Student: The target is a DUF2283 domain-containing protein from Micrococcales: MSVPHVAIDTEADAAYVYLVPEIEDDEAAQSLVVEVPGGEITIDLDEEGRVLGFEIVGAAALLRPETLEDAEDVTD

The starting binder is an antibody Fv: VH: QVQLVQSGAEVKQPGSSVKVSCKTSGDTFRDYSINWVRQAPGQGLEWMGGIRLNRGTTKYAQRFQGRLLITADESATSVYMELSSLRSDDTAVYYCARSRPLPGLRGSLLYWGQGTLVTVSS VL: DIQMTQSPSSLSASVGDRVTITCRASQGLLRDLAWYQQKPGKVPKLLIYAASRLQSGVPSRFSGSGSGTDFTLTISSLQPEDVATYYCQKDYKGLLTFGQGTKVDIK

Predicted structure:
């Protein structure tokens, strides 16, 4: 799969922006939470300090409609 | 709608093994996790292990390593747990539970099977 | 590895009371903490994920808060249907751990 890639779960109102094709459960060595009006953005870093991706909670408020429309919908 | 349907109750003798199935329906086989959680009579929930689908990667609680094997059969849309060397204190209800697929959400168990009672008696 | 301790182990309260249940981790966690409700004879049900996010269909009287080592589930006004055992659960790099549970009854 090509990156960057955006996936969204509309029920959870959350999205993930992948900067790598896949992320293992133990690959994020550090996660930094940034609170913003409307939600939170979490930066996931690997053990070398490189960015794996961004978790976006409050996705409907924080992402523009164009981004939401193009995201892969993974809602159940 | 996503559903997890487990195999039926079992009565086992000490020293034997049990294999419990968990069939998923209402979804595609995506990059989420299926976890096994048990509950002995009158006791709390105990995580045993899980499998991340599409990866096949398994993780086990330390106390079950060596006795627990979790496998998946994508063609049958099913996940299995096999617990060997059964003892009387393995008597419990065994649940499978499924997460969401997004990173950061895979550790929350949204869908639960109905549970499978396994009784170990001589 | 990480131990999860719930407090109290049981409680009795009146309908309408505010109920607070705590969950303490032996070391600091990200917000990868969930709360579950299990009514007698039923399967567990997810209430709260990501420490503070309310699962769809869960009444708004339930809320979660906390970070680091200390997390709280609050029922703002206890109802008869809330008689259940409540569990916290953490996720650390794909390894899950449940608290020992808190039994909530109506007196």
């Amino acid at each position: 799969m090509s990156v960057p890639h955006v996936a969204i779960d509309t029920e959870a109102d959350a999205a993930y922006v992948y900067l790598v094709p896949e992320i293992e459960d133990d690959e994020a060595a550090q996660s930094l939470v940034v609170e913003v009006p409307g939600g939170e953005i979490t930066i996931d870093l690997d053990e070398e300090g490189r960015v794996l991706g961004f978790e976006i909670v409050g996705a409907a408020a924080l992402l523009r409609p164009e981004t939401l429309e193009d995201a892969e919908d993974v809602t159940d | 709608q996503v559903q997890l349907v487990q195999s039926g109750a079992e009565v086992k003798q000490p020293g034997s093994s049990v294999k419990v199935s968990c069939k998923t329906s209402g979804d595609t086989f995506r990059d989420y996790s299926i976890n096994w959680v048990r509950q002995a009579p009158g006791q709390g929930l105990e995580w045993m292990g899980g499998i991340r689908l599409n990866r096949g990667t398994t993780k086990y609680a330390q106390r079950f390593q060596g006795r627990l094997l979790i496998t998946a059969d994508e063609s049958a849309t099913s996940v299995y747990m096999e617990l060997s060397s059964l003892r009387s204190d393995d008597t419990a209800v065994y649940y499978c539970a499924r997460s969401r697929p997004l990173p950061g959400l895979r550790g929350s168990l949204l869908y639960w099977g109905q549970g499978t009672l396994v009784t170990v008696s001589s | 590895d990480i131990q999860m301790t719930q407090s109290p182990s049981s409680l009795s309260a009146s309908v309408g009371d505010r109920v607070t249940i705590t969950c303490r981790a032996s070391q600091g966690l990200l917000r990868d903490l969930a709360w579950y409700q299990q009514k007698p004879g039923k399967v567990p049900k997810l209430l709260i994920y990501a420490a503070s996010r309310l699962q769809s269909g869960v009444p708004s009287r339930f809320s979660g808060s906390g970070s680091g080592t200390d997390f709280t589930l609050t029922i703002s006004s206890l109802q008869p249907e809330d008689v259940a055992t409540y569990y916290c659960q953490k996720d650390y790099k794909g390894l899950l751990t449940f608290g020992q549970g808190t039994k909530v009854d109506i007196k």

Where do they meet?

Tutor: Every structure and binding effect here comes from evaluating modelled interfaces, and none is measured. Numbering is sequential along each chain; binder residues carry VH or VL, and all others are the target's.

CDR-H3 lies across the target's strands, with VH Leu102 against Ala7, Asp9, Ala14, Ala15 and the loop residue Val74, and VH Pro103 against Tyr16 and Tyr18. Around them are acidic loops bearing Glu11, Glu22, Glu24, Asp25, Asp26 and Asp76. Each round is compared with the incumbent, the best design so far.

Student: What does VL R31S do to binding?

Tutor: It leaves predicted binding about unchanged. VL Arg31 in CDR-L1 forms a salt bridge with Glu40, whereas the short serine finds no steady partner. That bridge appears dispensable, and the starting design stays the incumbent.

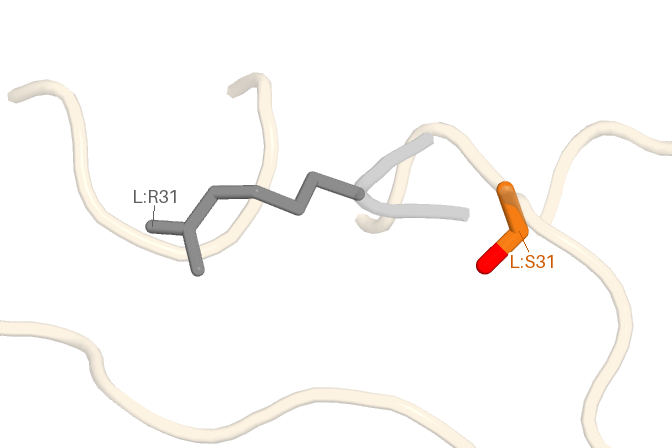
VL R31S, with the old binder laid onto the new pose, the old side chain gray and the new orange; target residues, blue in other close-ups, are too distant to be drawn. In every panel, a dashed line is a polar contact in that particular model; the text counts only contacts that most of the models share.

Student: Is VH R30K worth synthesizing for tighter binding?

Tutor: Probably not; predicted binding is similar. VH Arg30 in CDR-H1 rests on Val74 and hydrogen-bonds to its backbone. Lysine keeps the charge but only grazes Val74 and Thr75, so that hydrogen bond seems to add little.

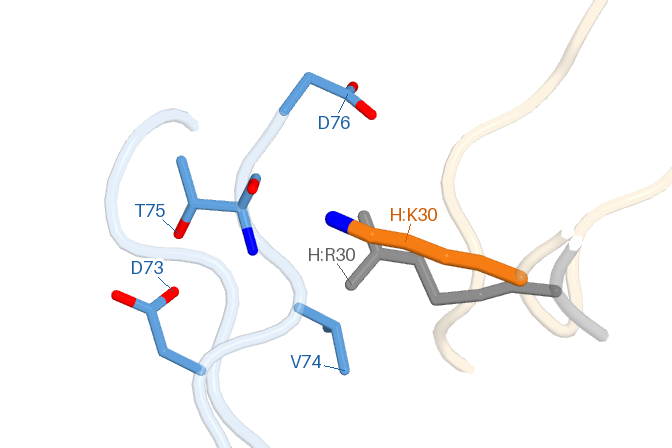
VH R30K with target Asp73, Val74, Thr75 and Asp76.

Student: Is VH T57L/VL G94R likely to be harmful?

Tutor: Yes, it is predicted to weaken binding. VH Leu57 in CDR-H2 merely brushes Glu24, as threonine does. VL Arg94 in CDR-L3 turns glycine's faint contact with Asp25 into a salt bridge, but VH Asp31 ends up near the like-charged Glu22. Repulsion or the loss of glycine may outweigh the bridge; neither substitution is isolated.

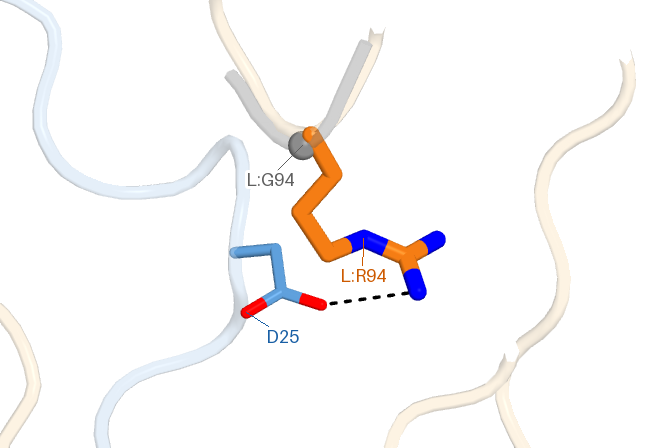
VL G94R with target Asp25.

Student: In what direction, if any, would VL Y49L/S56D move binding?

Tutor: Downward, by prediction. The framework residue VL Tyr49 lies against Ala12 and hydrogen-bonds to its backbone, and leucine does neither. In CDR-L2, VL Ser56 sits against Glu11, while aspartate hardly meets it and brings a like charge. Either change could be responsible.

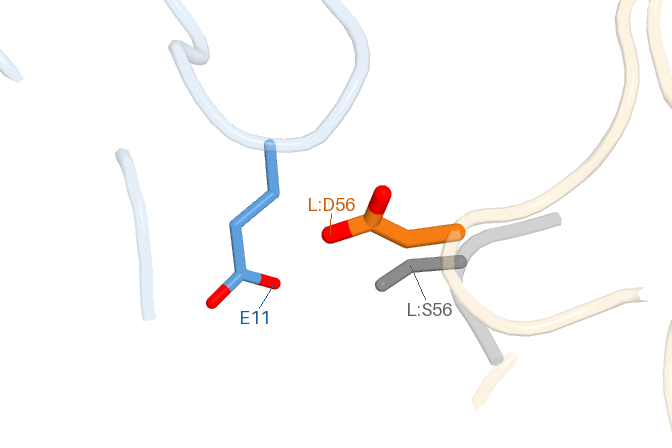
VL S56D with target Glu11.

Student: Is VH L110R predicted to be the better binder?

Tutor: No, it is predicted to be comparable. VH Leu110 in CDR-H3 only skims Asp76, whereas arginine forms a salt bridge with Glu11. However, VH Lys59 loses its bridge to Asp26 and VH Tyr111 its hydrogen bond to Asp76, which may cancel the gain.

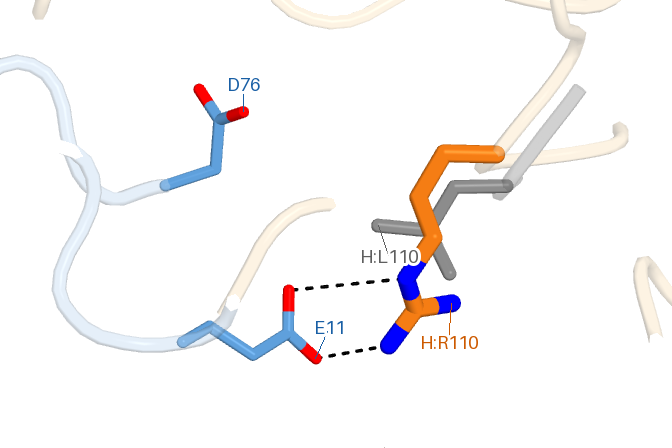
VH L110R with target Glu11 and Asp76.

Student: Would I regret ordering VH R106P/VL S56D?

Tutor: Probably; predicted binding is far worse. In the incumbent, VH Arg106 in CDR-H3 pairs with Asp25, and VL Ser56 touches Glu11. The variant cannot be placed reliably on the target, so its contacts are unknown. Proline removes a positive charge and may distort the loop, while aspartate adds negative charge facing an acidic surface. Their effects cannot be separated.

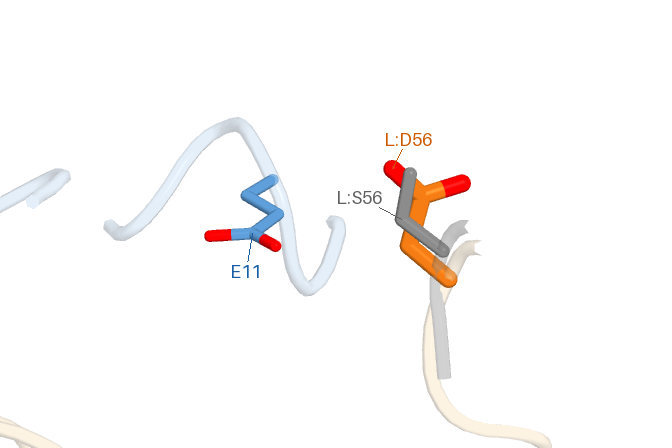
VL S56D with target Glu11.

Student: Explain what VH G104S does to binding.

Tutor: Computed binding stays about the same. VH Gly104 in CDR-H3 scarcely reaches Glu55, while serine sits against it and donates a hydrogen bond. Packing is lost between VH Arg100 and Ala12 and between VL Leu30 and target Ser31, perhaps offsetting that bond.

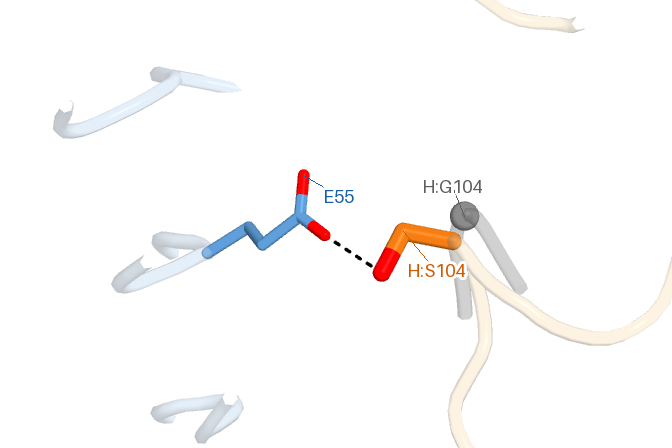
VH G104S with target Glu55.

Student: If I want tighter binding, is VL G94H worth making?

Tutor: No, it is expected to bind worse. Histidine presses against Asp25 and hydrogen-bonds to its backbone, but VH Arg106 loses its salt bridge there and VL Lys93 comes off Asp26. Both bulky replacements of VL Gly94 occur in poorer designs, suggesting that this spot needs glycine's small size or flexibility.

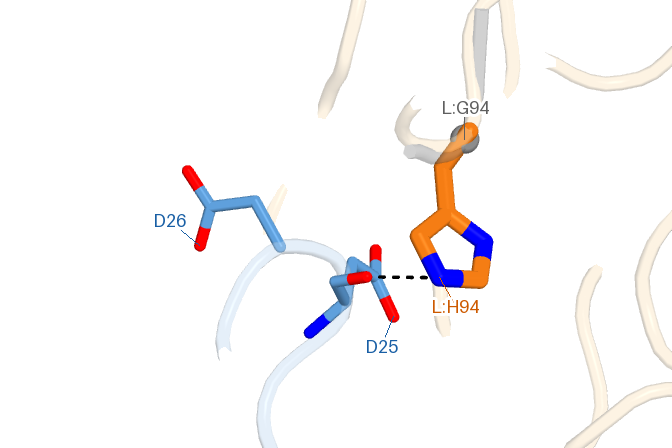
VL G94H with target Asp25 and Asp26.

Student: Is VH R55S/VL K93R likely to hurt binding?

Tutor: No, it is predicted to help, and it becomes the incumbent. In CDR-H2, VH Arg55 bridges to Glu22 and Glu24. Serine instead hydrogen-bonds to Glu24, and VH Arg52 leaves Asp25 to pair with both glutamates. In CDR-L3, VL Lys93 simply rests on Asp26. Arginine, with its broad guanidinium group, keeps that contact, bonds to the Asp26 backbone, touches Ala29 and forms a salt bridge with Glu47. Either substitution could supply the benefit, and both carry forward.

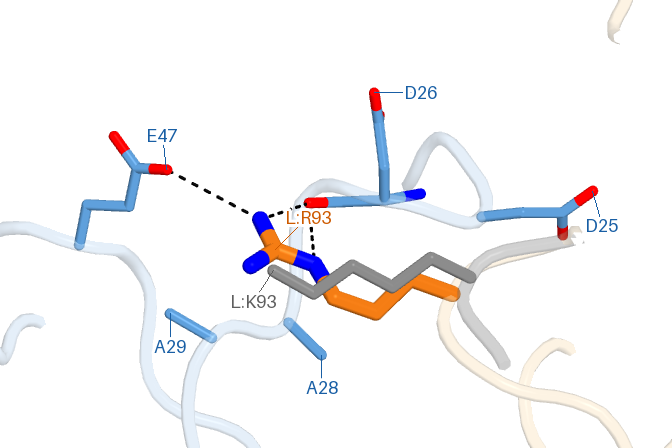
VL K93R with target Asp25, Asp26, Ala28, Ala29 and Glu47.

Student: Which way, if any, would VH R30I/R52M shift binding?

Tutor: In the predictions it stays roughly put. VH Arg30 only grazes Val74 in this incumbent, and isoleucine has no lasting contact. Methionine gives up the VH Arg52 bridges to Glu22 and Glu24. New contacts, VH Phe29 with Glu72 and VH Asp31 with Tyr18, may compensate.

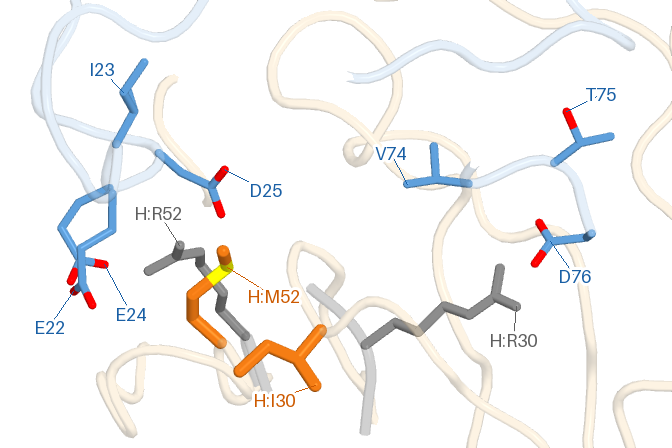
VH R30I/R52M with target Glu22 through Asp25 and Val74 through Asp76.

Student: Is VH D31Q/N54R predicted to beat the incumbent?

Tutor: No, they are predicted to be comparable. In CDR-H1, VH Gln31 lies against Val74, where aspartate only brushes Tyr18. In CDR-H2, VH Arg54 replaces asparagine's hydrogen bond to Glu22 with a salt bridge. Since VH Arg52 already pairs with Glu22, another positive charge may add little.

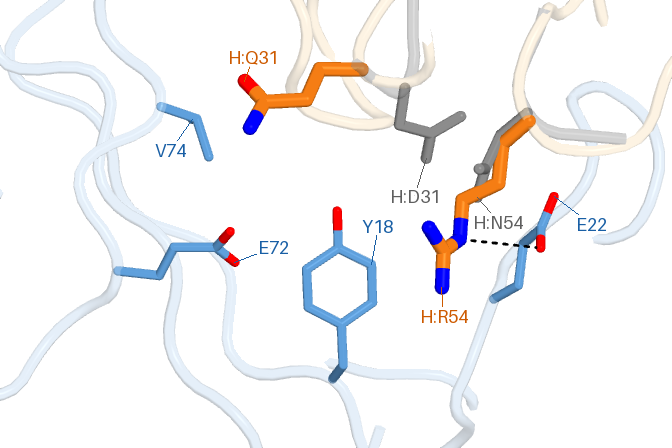
VH D31Q/N54R with target Tyr18, Glu22, Glu72 and Val74.

Student: Is VH D31N/R106Y something I'd regret ordering?

Tutor: Probably; modelled binding gets worse. VH Asn31 stays as marginal to Tyr18 as aspartate is. VH Tyr106 lies against Asp25 but lacks arginine's salt bridge to it and hydrogen bond to the Ile23 backbone. VH Leu102 also slips off Asp9 and Val74. Losing the arginine is a plausible cause, even with VH Arg52 picking up Asp25, but the paired substitutions leave that unproven.

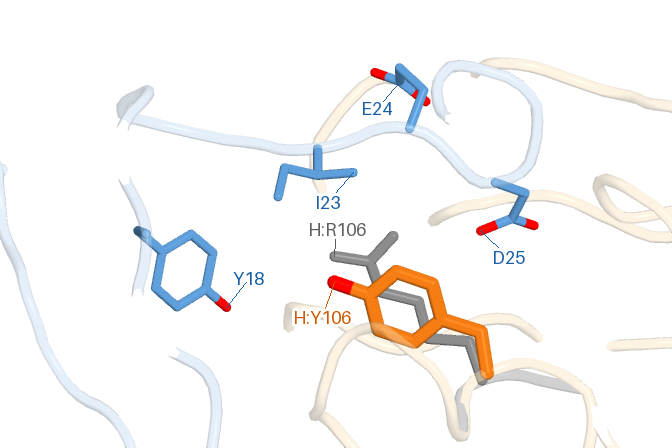
VH R106Y with target Tyr18, Ile23, Glu24 and Asp25.

Student: How does VH R100Q affect binding?

Tutor: It impairs predicted binding. VH Arg100 in CDR-H3 forms salt bridges with Asp9 and Glu11, while the shorter, neutral glutamine only skims Ala12. As the sole substitution, it points directly to the value of a long, positive side chain here.

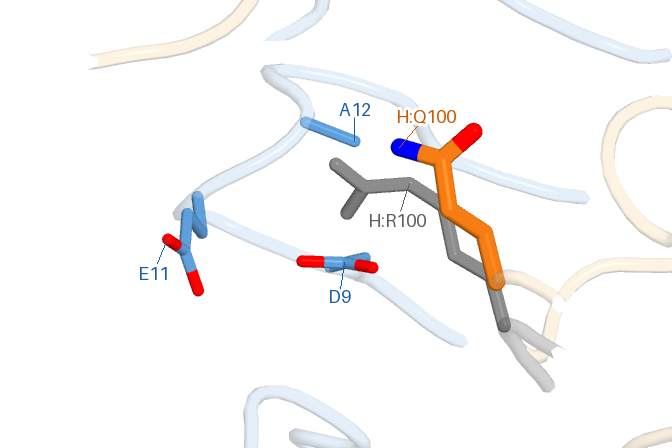
VH R100Q with target Asp9, Glu11 and Ala12.

Student: Is VH S33R worth synthesizing if my goal is tighter binding?

Tutor: Yes, it is predicted to bind better, and it carries forward into the incumbent. VH Ser33 in CDR-H1 hardly reaches Asp25, whereas arginine lies along it and forms a salt bridge. It plausibly fills the role VH Arg52 vacates on turning toward the glutamates.

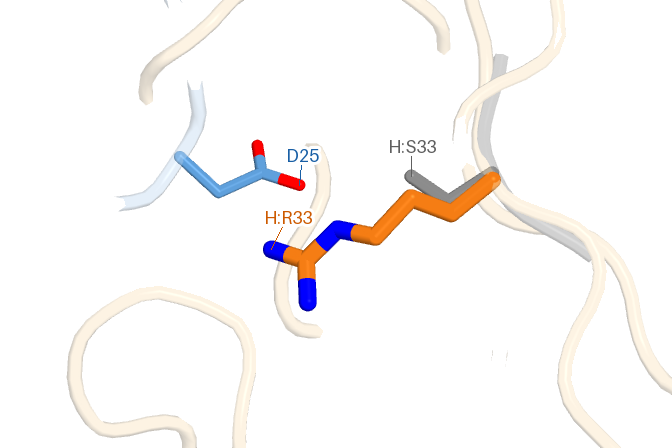
VH S33R with target Asp25.

Student: Is VH P103Q/VL L30I likely to be harmful?

Tutor: No, it is predicted to be neutral. VH Gln103 keeps proline's packing against Tyr16 and Tyr18 and extends to Ile23. In CDR-L1, VL Ile30 meets target Ser31 more loosely than leucine does. VH Arg52 loses its glutamate bridges, possibly balancing the added packing.

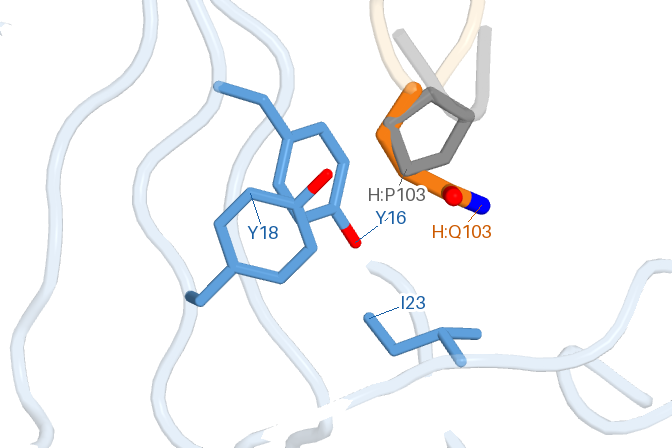
VH P103Q with target Tyr16, Tyr18 and Ile23.

Student: In what direction, if any, would VH P103Q/VL L95I move binding?

Tutor: Neither way; computed binding is about level. Neither VL Leu95 nor isoleucine holds a target contact from this CDR-L3 position. VH Gln103 again adds Ile23 to the tyrosine contacts, and VH Arg52 again loses its bridges, suggesting that this trade follows the glutamine.

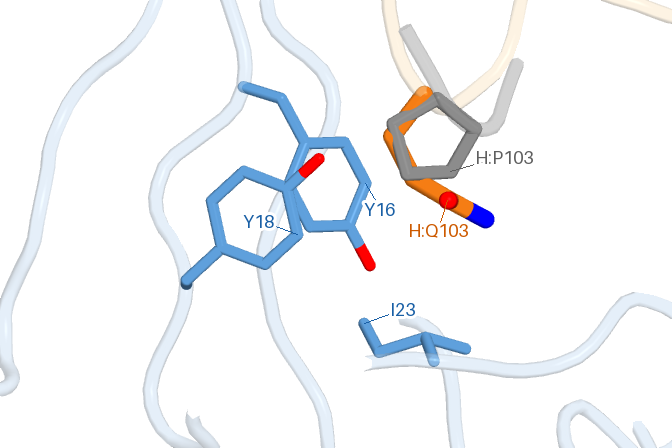
VH P103Q with target Tyr16, Tyr18 and Ile23.

Student: Which design is best overall?

Tutor: The one carrying VH S33R/R55S and VL K93R, which has a confidently modelled interface and is predicted to bind far better than the start: VH: QVQLVQSGAEVKQPGSSVKVSCKTSGDTFRDYRINWVRQAPGQGLEWMGGIRLNSGTTKYAQRFQGRLLITADESATSVYMELSSLRSDDTAVYYCARSRPLPGLRGSLLYWGQGTLVTVSS VL: DIQMTQSPSSLSASVGDRVTITCRASQGLLRDLAWYQQKPGKVPKLLIYAASRLQSGVPSRFSGSGSGTDFTLTISSLQPEDVATYYCQKDYRGLLTFGQGTKVDIK

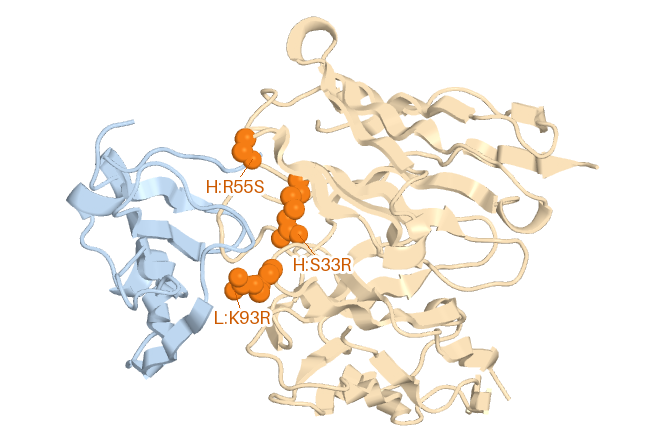
The whole final complex, with the target pale blue, the binder pale orange and side chains that differ from the start as orange spheres.

Student: What does this target want from a binder?

Tutor: The predictions favor a nonpolar CDR-H3 center surrounded by well-placed positive charges. VH Leu102 and VH Pro103 cover the strands, although the leucine is never varied and glutamine is tolerated in place of the proline. The clearest preferences are VH Arg100 for Asp9 and Glu11, and VH Arg33 for Asp25. Paired substitutions also support keeping VH Arg106 at Asp25, and combining VL Arg93 near Asp26 and Glu47 with the small, polar VH Ser55 at Glu24.

The predictions disfavor bulk at VL Gly94, neutralizing VH Arg100, and the combination VL Y49L/S56D beside Ala12 and Glu11. Extra arginines at VH positions 54 and 110 bring no clear gain despite forming salt bridges, so a new contact is best judged together with whatever it displaces.